Q: What surface does the binder cover on this target, a photolyase/cryptochrome alpha/beta domain-containing protein from Cyanophyceae?

Target: MPSLIWFNEDSLNPEHQMVKDYADAPKVYVFDAPYLQAQNIAKHRIQFIYEALLEIPSIQIYKGETVAVLLQLIKDLAISEVVTTETPNHMIKGWQNELQKSIDLVTYPEIFPVTDHSSPRRFSRYWRKHERSWLTV

Starting binder, an 84-residue minibinder: FKAQPILEFLYYLKMQAREFYYVRGALSKEDFERLIRMLRRAKRLVERIARSKDKKEKRRIIRELRRLMDEITARLDDVYAALQ

Here is the predicted structure of the unmutated complex.
Amino acid sequence: MPSLIWFNEDSLNPEHQMVKDYADAPKVYVFDAPYLQAQNIAKHRIQFIYEALLEIPSIQIYKGETVAVLLQLIKDLAISEVVTTETPNHMIKGWQNELQKSIDLVTYPEIFPVTDHSSPRRFSRYWRKHERSWLTV
Amino acid sequence: FKAQPILEFLYYLKMQAREFYYVRGALSKEDFERLIRMLRRAKRLVERIARSKDKKEKRRIIRELRRLMDEITARLDDVYAALQ
């Protein structure tokens, strides 16, 4: 069953479990210019995204409208399943909902969500919450 | 021992450090490079623990990893607090 991994800007992590679970799947990111303009993404943020993409081995980078690009790839590569991550970004969620009408979508949770804005020790708090479970021998 | 979620978290922390340095201008070059070195070392420790067959060795390396993770997260907390 051919799968495709679709990274969004909130999921640019080569260590993500989905990459290990779907080791043979092509990895895809779409530079969606209308989206980037609508989000008022600064030039240095675009550079930041590009540099993160360079660390994902064999990443395939496309330009265009995200859903249209992905639907074409699904057709061209005979993909039956798209694998991606959850995100708080409503525009990306909208694309996921649209894709789901045409293809099976496997969505992984993003376990480092944005945040408890009231926590001055957000990184330590998250680490402390999980360290016992992760470090048990 | 759960190497995978730790490796995911380490990469997330690396991306946060990069954001603070490149996007927010909230880290000096020296502090950023130090954080990157600490993150790289933490990854190596995780990999050593994962491949070790000796519980005593694992526990020793885990103590080192814990100290390093405590320091990395505390440093990132300080940067985040300064931005508030």
């Amino acid at each position: 069953m051919p799968s495709l991994i679709w990274f969004n800007e909130d999921s640019l992590n080569p260590e993500h479990q989905m990459v290990k679970d779907y080791a043979d799947a092509p990895k895809v990111y779409v530079f969606d210019a209308p989206y980037l303009q609508a989000q008022n993404i600064a030039k240095h943020r675009i550079q930041f995204i590009y540099e993160a993409l360079l660390e994902i081995p064999s990443i395939q980078i496309y330009k265009g409208e995200t859903v249209a690009v992905l639907l074409q790839l699904i057709k061209d590569l005979a993909i039956s399943e798209v694998v991606t991550t959850e995100t708080p970004n409503h525009m990306i969620k909208g694309w996921q909902n649209e894709l789901q009408k045409s293809i099976d979508l496997v969505t992984y949770p993003e376990i480092f969500p944005v945040t408890d804005h009231s926590s001055p020790r957000r990184f330590s708090r998250y680490w402390r919450k999980h360290e016992r479970s992760w470090l048990t021998v | 021992f759960k190497a995978q979620p730790i490796l995911e978290f380490l990469y997330y922390l690396k991306m946060q450090a990069r954001e603070f340095y490149y996007v927010r201008g909230a880290l000096s070059k020296e502090d950023f490079e130090r954080l990157i070195r600490m993150l790289r070392r933490a990854k190596r420790l995780v990999e050593r623990i994962a491949r070790s067959k000796d519980k005593k060795e694992k526990r020793r390396i885990i103590r080192e990893l814990r100290r390093l993770m405590d320091e990395i997260t505390a440093r990132l907390d300080d940067v985040y607090a300064a931005l508030q």

A: The binder's first and third helices lie across an aromatic patch made of the target's Phe112, Phe123, Tyr126, Trp127 and Trp134. The first helix also reaches the target's loop around Asn13 and its helix bearing Phe48 and Glu55. Every structure and outcome here is a computed prediction about the interface, not a measurement.

Q: Each round changes the running best, initially this binder. How do you rate Tyr12 to Met?

A: Neutral, most likely, so it is dropped. In the first helix, Met keeps the ring's contacts with the target's Phe112 and Phe123 and adds Pro113. A flexible nonpolar chain seems an adequate substitute.

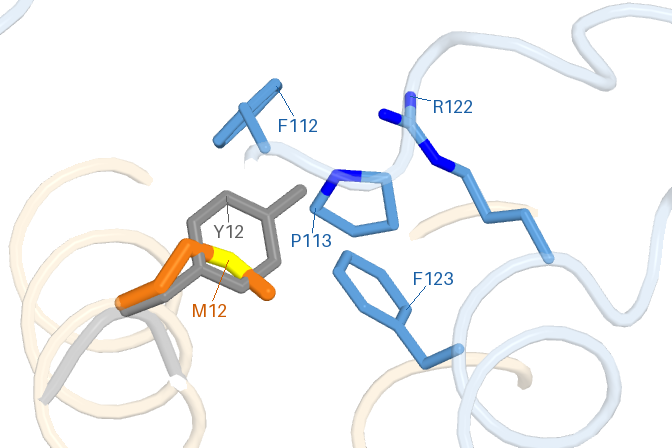
Tyr12 to Met near the target's Phe112, Pro113 and Phe123, with the old side chain gray, the new one orange and target residues blue. The close-ups each come from a single predicted structure, whose polar contacts are dashed; the text goes by what most predictions agree on, which may be fewer bonds.

Q: How would Gln16 to Ala change the interaction?

A: It likely wouldn't, and Gln stays. Both residues touch the target's Phe123 from the first helix, suggesting the amide adds little in this design.

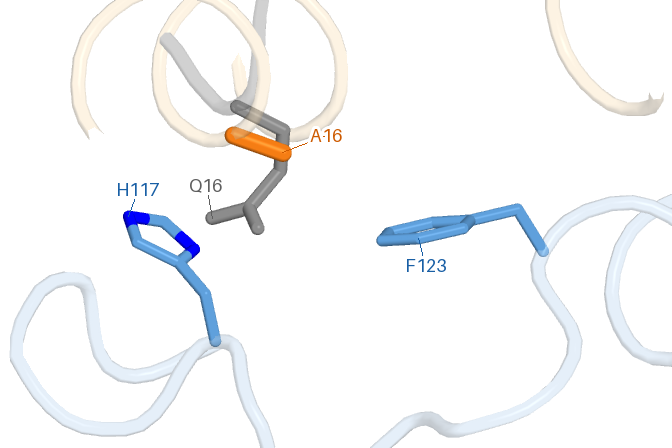
Gln16 to Ala near the target's His117 and Phe123.

Q: Should I prioritize combining Ile6 to Ala, Glu8 to Pro, Tyr12 to Leu and Lys14 to Met?

A: No, predicted binding falls, and the set is discarded. Ala6 only grazes the target's Trp134, Leu12 loses its Phe123, and Met14 cannot form the salt bridge to its Glu55. Pro8, a potential helix breaker, trades hydrogen bonds to the target's Asn13 and Gln17 for contact with Ile111. The binder's first two residues also lose their hydrogen bonds. No single replacement can be blamed.

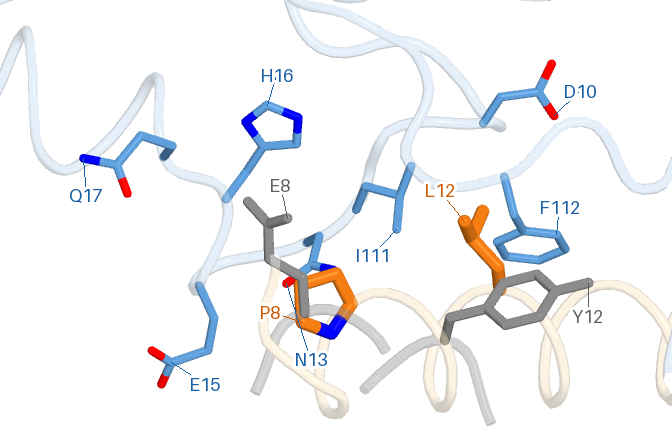
Glu8 to Pro and Tyr12 to Leu near the target's Asn13, Gln17, Ile111 and Phe112.

Q: True or false: Ile6 to Leu, Glu8 to Arg, Gln16 to Glu and Asp70 to Ser together strengthen binding.

A: False; predicted binding is essentially unchanged, and none is kept. Leu6 adds the target's Trp127 to its Trp134 contact, and Glu16 pairs with the target's Arg122. Arg8 gives up the hydrogen bonds Glu made, while Ser70, in the third helix, loses bonds to the target's Trp127 and Arg128. Gains and losses may cancel.

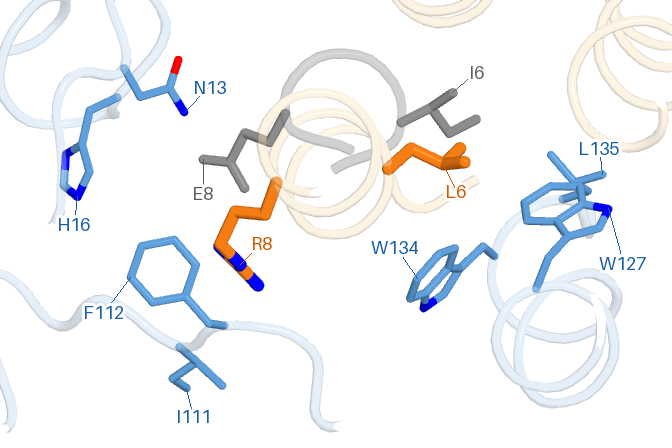
Glu8 to Arg and Ile6 to Leu near the target's Ile111, Trp127 and Trp134.

Q: What is your rating of Phe9 to Tyr?

A: Probably neutral, so Phe remains. Its ring nestles among the target's Phe112, Tyr126, Trp127 and Trp134. Tyr loses Trp127 but hydrogen-bonds to the backbone of the target's Phe123, apparently an even trade.

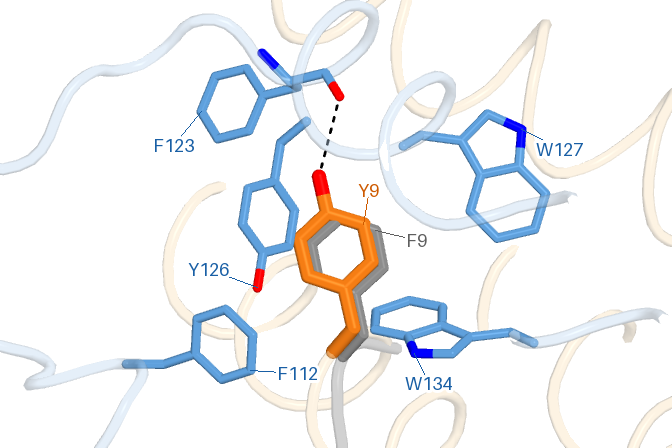
Phe9 to Tyr among the target's Phe112, Phe123, Tyr126, Trp127 and Trp134.

Q: What would Gln16 to Glu do alone?

A: Likely nothing to binding, and it is set aside. Glu keeps the contact with the target's Phe123 and gains a salt bridge to Arg122. The cost of taking charged groups out of water may offset that attraction.

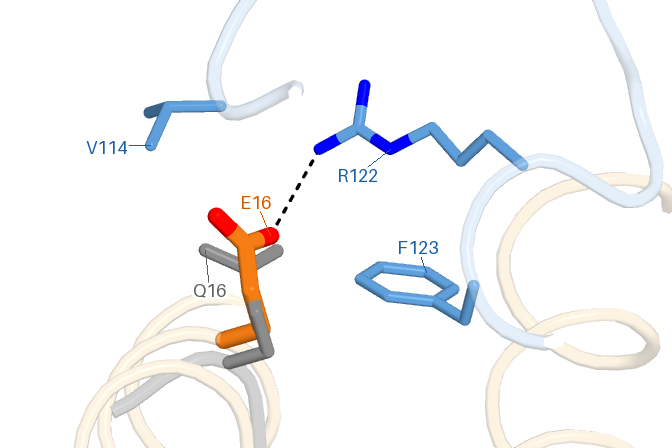
Gln16 to Glu near the target's Arg122 and Phe123.

Q: Is Gln4 to Lys, with Pro5 to Ile, Leu13 to Gln and Leu76 to Met, worth prioritizing?

A: No, binding is expected to fall, so the running best stands. Lys4 leaves the target's Glu15 and Lys20 for Gln17, while Ile5 still meets its Trp134. Gln13 puts a polar group against the target's Phe123, and Met76 loses hold of that ring. Poorer nonpolar cover there is a plausible cause, though untested alone.

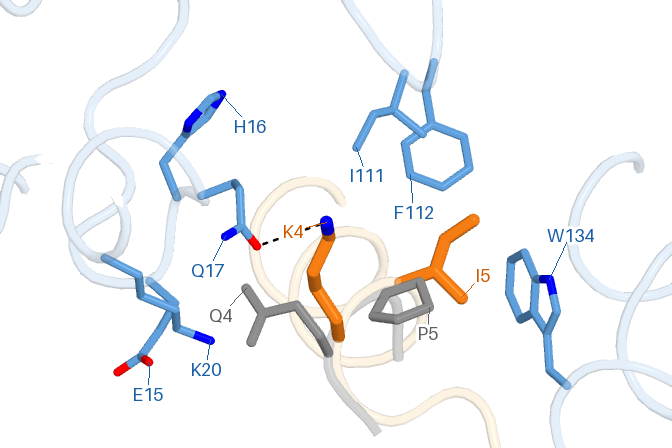
Gln4 to Lys and Pro5 to Ile near the target's Gln17, Lys20 and Trp134.

Q: True or false: Gln4 to Asp, Pro5 to Met, Gln16 to Trp and Tyr80 to Glu jointly improve binding.

A: False; modelled binding holds level, and the set is left behind. Asp4 and Glu80 form salt bridges with the target's Lys20 and Arg122, respectively. Met5 adds the target's Phe112, and Trp16 its His117 and Arg122. Elsewhere, binder Tyr11 and Asp70 lose bonds to the target's Glu55 and Arg128, perhaps cancelling the gains.

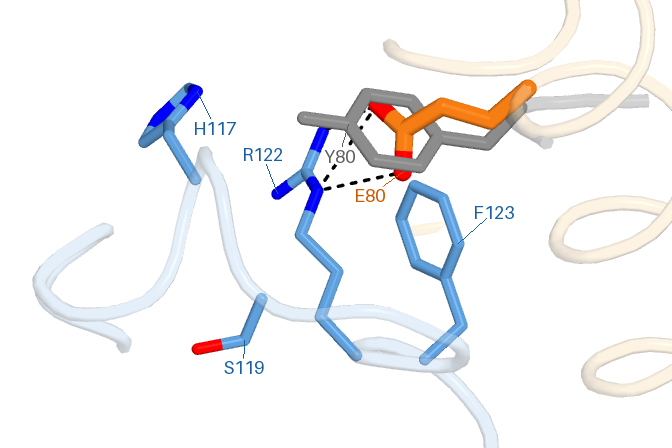
Tyr80 to Glu near the target's Arg122 and Phe123.

Q: How do you rate Tyr12 to Ser, Glu19 to Tyr, Thr73 to Val and Tyr80 to Gln together?

A: Strongly beneficial, most likely, and all four enter the running best. Ser12 swaps aromatic contacts for a hydrogen bond to the target's Asn13. Tyr19 gives up a salt bridge to the target's Arg45, keeps Phe48, and reaches Val114 and Asp116. Val73 offers a fully nonpolar side chain to the same target residues, Phe123, Ser124 and Trp127. Gln80, late in the third helix, keeps a hydrogen bond to the target's Arg122 and adds Ser118 and the Ser119 backbone. Broader engagement of that loop may help, but the credit belongs to the group.

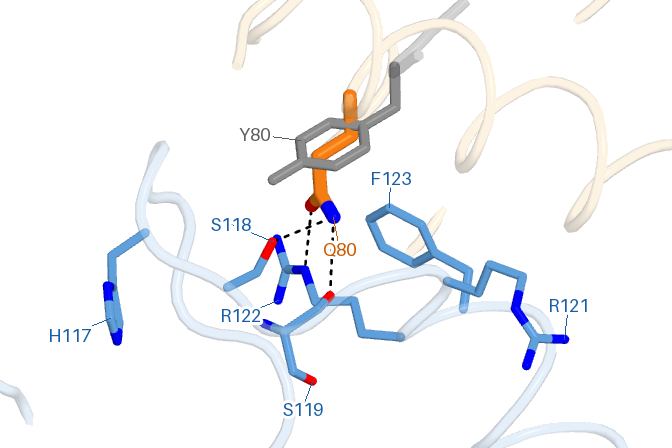
Tyr80 to Gln near the target's Ser118, Ser119 and Arg122.

Q: How would Val73 to Ala affect that design?

A: Probably very little, so Val stays. Ala loses the target's Trp127 but still meets Phe123 and Ser124, which appears sufficient.

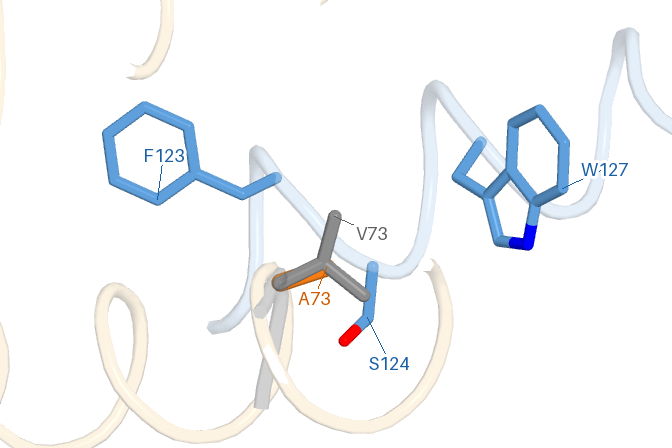
Val73 to Ala near the target's Phe123, Ser124 and Trp127.

Q: Should I prioritize Glu8 to Asn with Met15 to Tyr, Arg18 to Asn and Gln84 to Asn?

A: No, predicted binding falls sharply, and all are rejected. Asn8 loses hydrogen bonds to the target's Asn13 and Gln17. Asn18 forfeits the salt bridge to the target's Glu55 and scarcely reaches Phe48, and the terminal Asn84 loses a bond to the target's Asp116 backbone. Tyr15 touches more, adding the target's Leu12 and Val114, but could be crowding the site. Their separate effects are unknown.

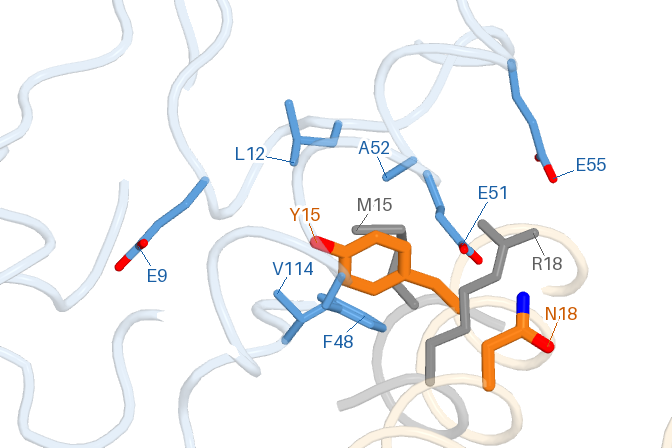
Met15 to Tyr and Arg18 to Asn near the target's Leu12, Phe48, Glu55 and Val114.

Q: True or false: Lys2 to Ala strengthens binding.

A: False; computed binding stays much the same, and Lys is retained. This loop residue loses its hydrogen bond to the target's Ser133 but keeps its backbone pairing with Trp134, which may matter more.

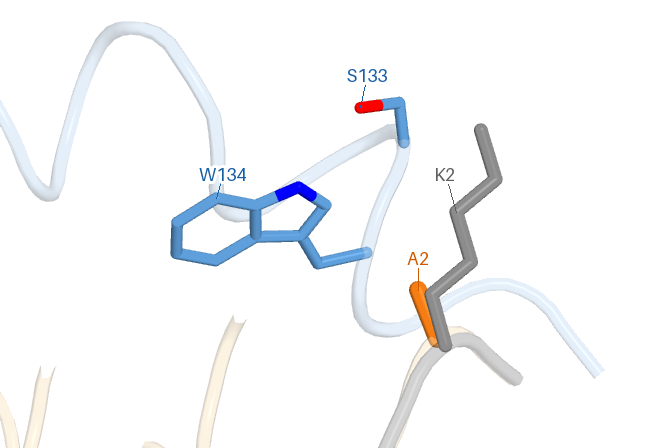
Lys2 to Ala near the target's Ser133 and Trp134.

Q: How does Asp70 to Tyr rate?

A: Most likely neutral, so it is not adopted. Asp hydrogen-bonds to the target's Trp127 but sits near its like-charged Glu131. Tyr touches both and bonds to Glu131, while binder Val73 loses the target's Trp127. Removing the repulsion brings no evident net gain.

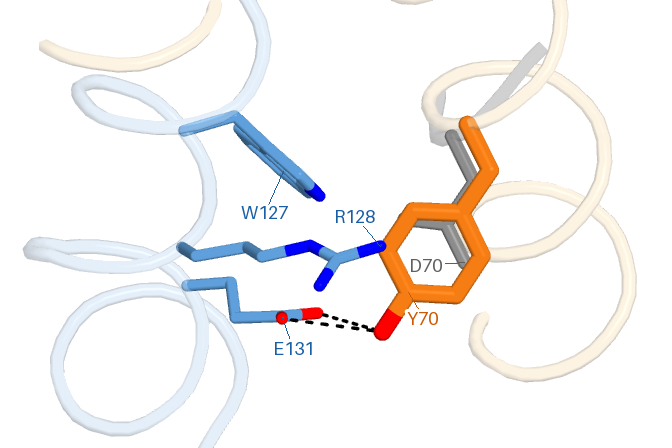
Asp70 to Tyr near the target's Trp127 and Glu131.

Q: How would Arg66 to Lys alter the interaction?

A: It likely wouldn't, and Arg remains. From the third helix, either long, positive side chain pairs with the target's Glu131 and rests against Leu135.

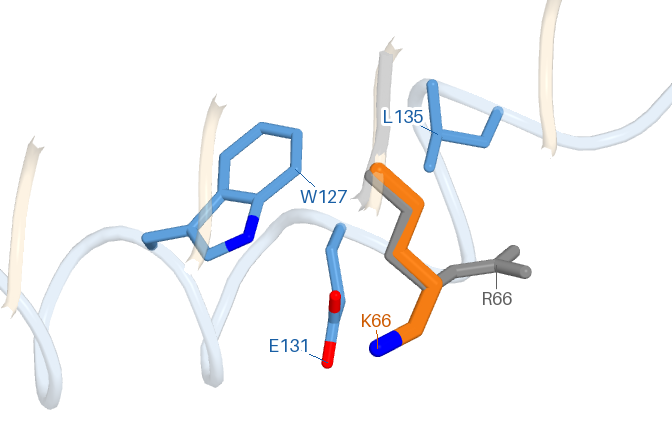
Arg66 to Lys near the target's Glu131 and Leu135.

Q: Does Pro5 to Tyr deserve priority?

A: No, expected binding falls, so Pro stays. Both touch the target's Trp134. Binder Lys2 loses its bond to the target's Ser133, but Ala2 did so harmlessly, leaving the drop unexplained by contacts. A rigid aromatic ring may fit poorly at the start of this helix, where flexible Met was tolerated within a group.

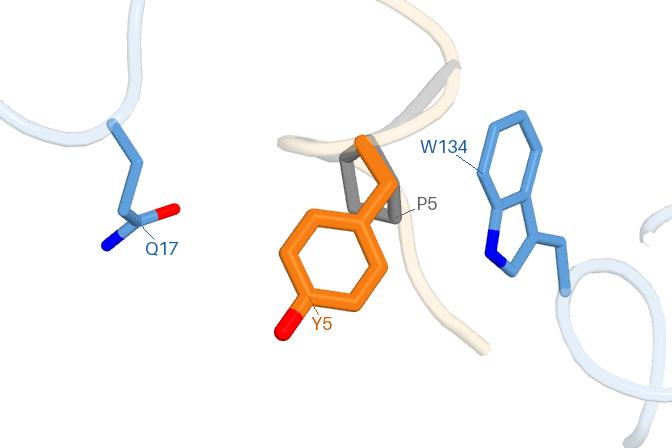
Pro5 to Tyr near the target's Gln17 and Trp134.

Q: True or false: Asp70 to Met improves binding.

A: False; the prediction is essentially unchanged, and Asp stays. Met leans on the target's Arg128, shedding both the hydrogen bond to Trp127 and the repulsion from Glu131. This position seems permissive.

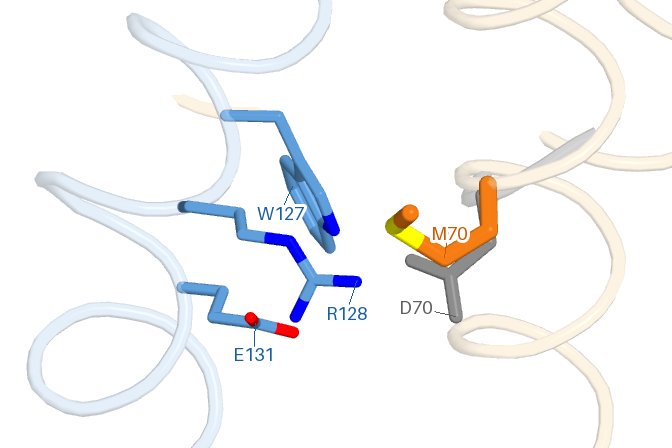
Asp70 to Met near the target's Trp127, Arg128 and Glu131.

Q: How would you rate Arg24 to Lys?

A: Neutral, in all likelihood, and it is passed over. In the first helix, Lys makes less nonpolar contact with the target's Asp116 but preserves the salt bridge, so either positive residue seems to serve.

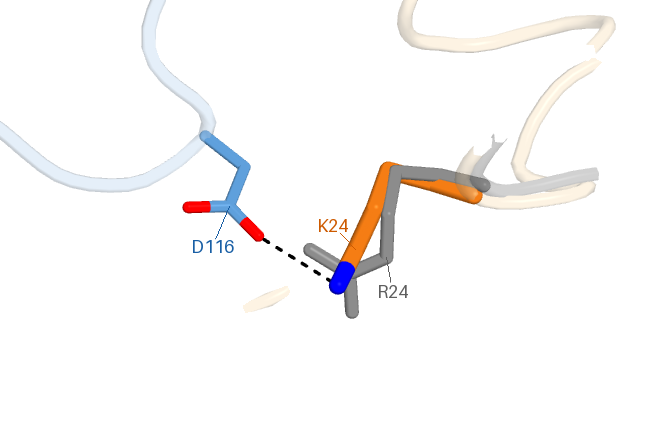
Arg24 to Lys beside the target's Asp116.

Q: How would Lys2 to Arg change things?

A: Binding likely wouldn't move, so Lys remains. Like Ala, Arg loses the target's Ser133 while keeping its backbone bond and contact with Trp134.

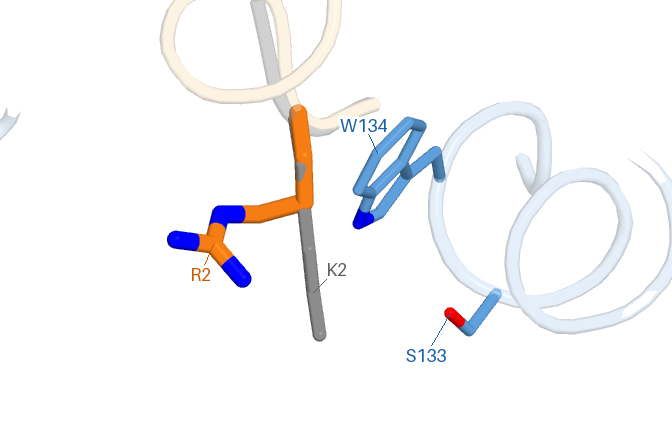
Lys2 to Arg near the target's Ser133 and Trp134.

Q: Should I prioritize Tyr11 to Gly?

A: Yes, predicted binding rises greatly, and this becomes the running best. Tyr lies against the target's Asn13, Pro14 and Glu15 and hydrogen-bonds to Glu55, whereas Gly only brushes Asn13. Yet its neighbors gain: binder Glu8 rests against the target's Gln17, binder Ser12 bonds to the target's Glu110, and binder Leu13 reaches the target's Phe112. Binder Tyr19 lets go of the target's Asp116. Glycine usually destabilizes helices, but removing the ring may let this one seat better.

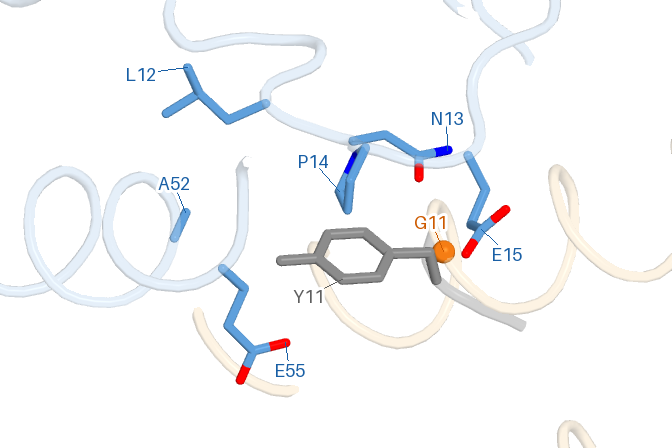
Tyr11 to Gly near the target's Asn13, Pro14, Glu15 and Glu55.

Q: Which design is best overall?

A: The one carrying Tyr11 to Gly, Tyr12 to Ser, Glu19 to Tyr, Thr73 to Val and Tyr80 to Gln. It is predicted to bind far better than the start, with a confidently modelled interface.

Final binder: FKAQPILEFLGSLKMQARYFYYVRGALSKEDFERLIRMLRRAKRLVERIARSKDKKEKRRIIRELRRLMDEIVARLDDVQAALQ

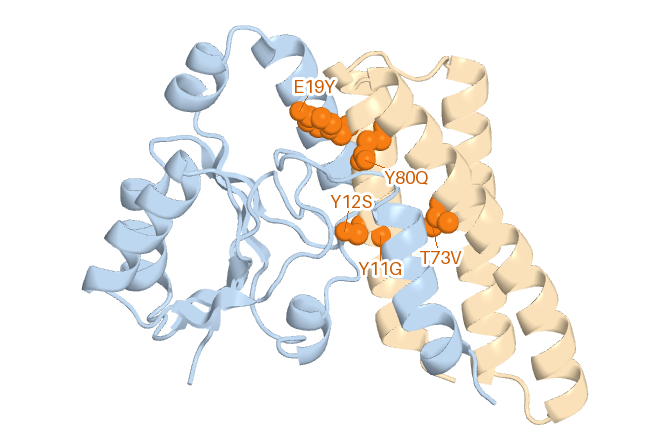
The whole final complex, with the target pale blue, the binder pale orange and side chains that differ from the start as orange spheres.

Q: What does this target want from a binder?

A: The predictions favor nonpolar cover for its aromatic patch: an aromatic ring at binder position 9, leucines at 13 and 76, and a small side chain at 73 against the target's Phe123. Binder Met15 and Tyr19 cover the target's Phe48 and Val114.

Around these, the favored design pairs the backbone of its first two residues with the target's Trp134 and Thr136. Binder Glu8 bonds to the target's loop around His16, Lys14 and Arg18 face the target's Glu55, and Asp77 and Gln80 hydrogen-bond along the target's stretch from Ser118 to Ser124. These roles rest on contacts and grouped replacements.

The clearest single preference is Gly over Tyr at binder position 11, with Ser at 12 alongside. Binder positions 2, 16 and 70 tolerate varied side chains, and 24 and 66 take either Arg or Lys. The predictions argue against Tyr at 5 or 11 and, less certainly, against stripping the charges at 14 and 18 or disturbing the leucines over the target's Phe123. Extra contacts or salt bridges alone do not reliably raise predicted binding.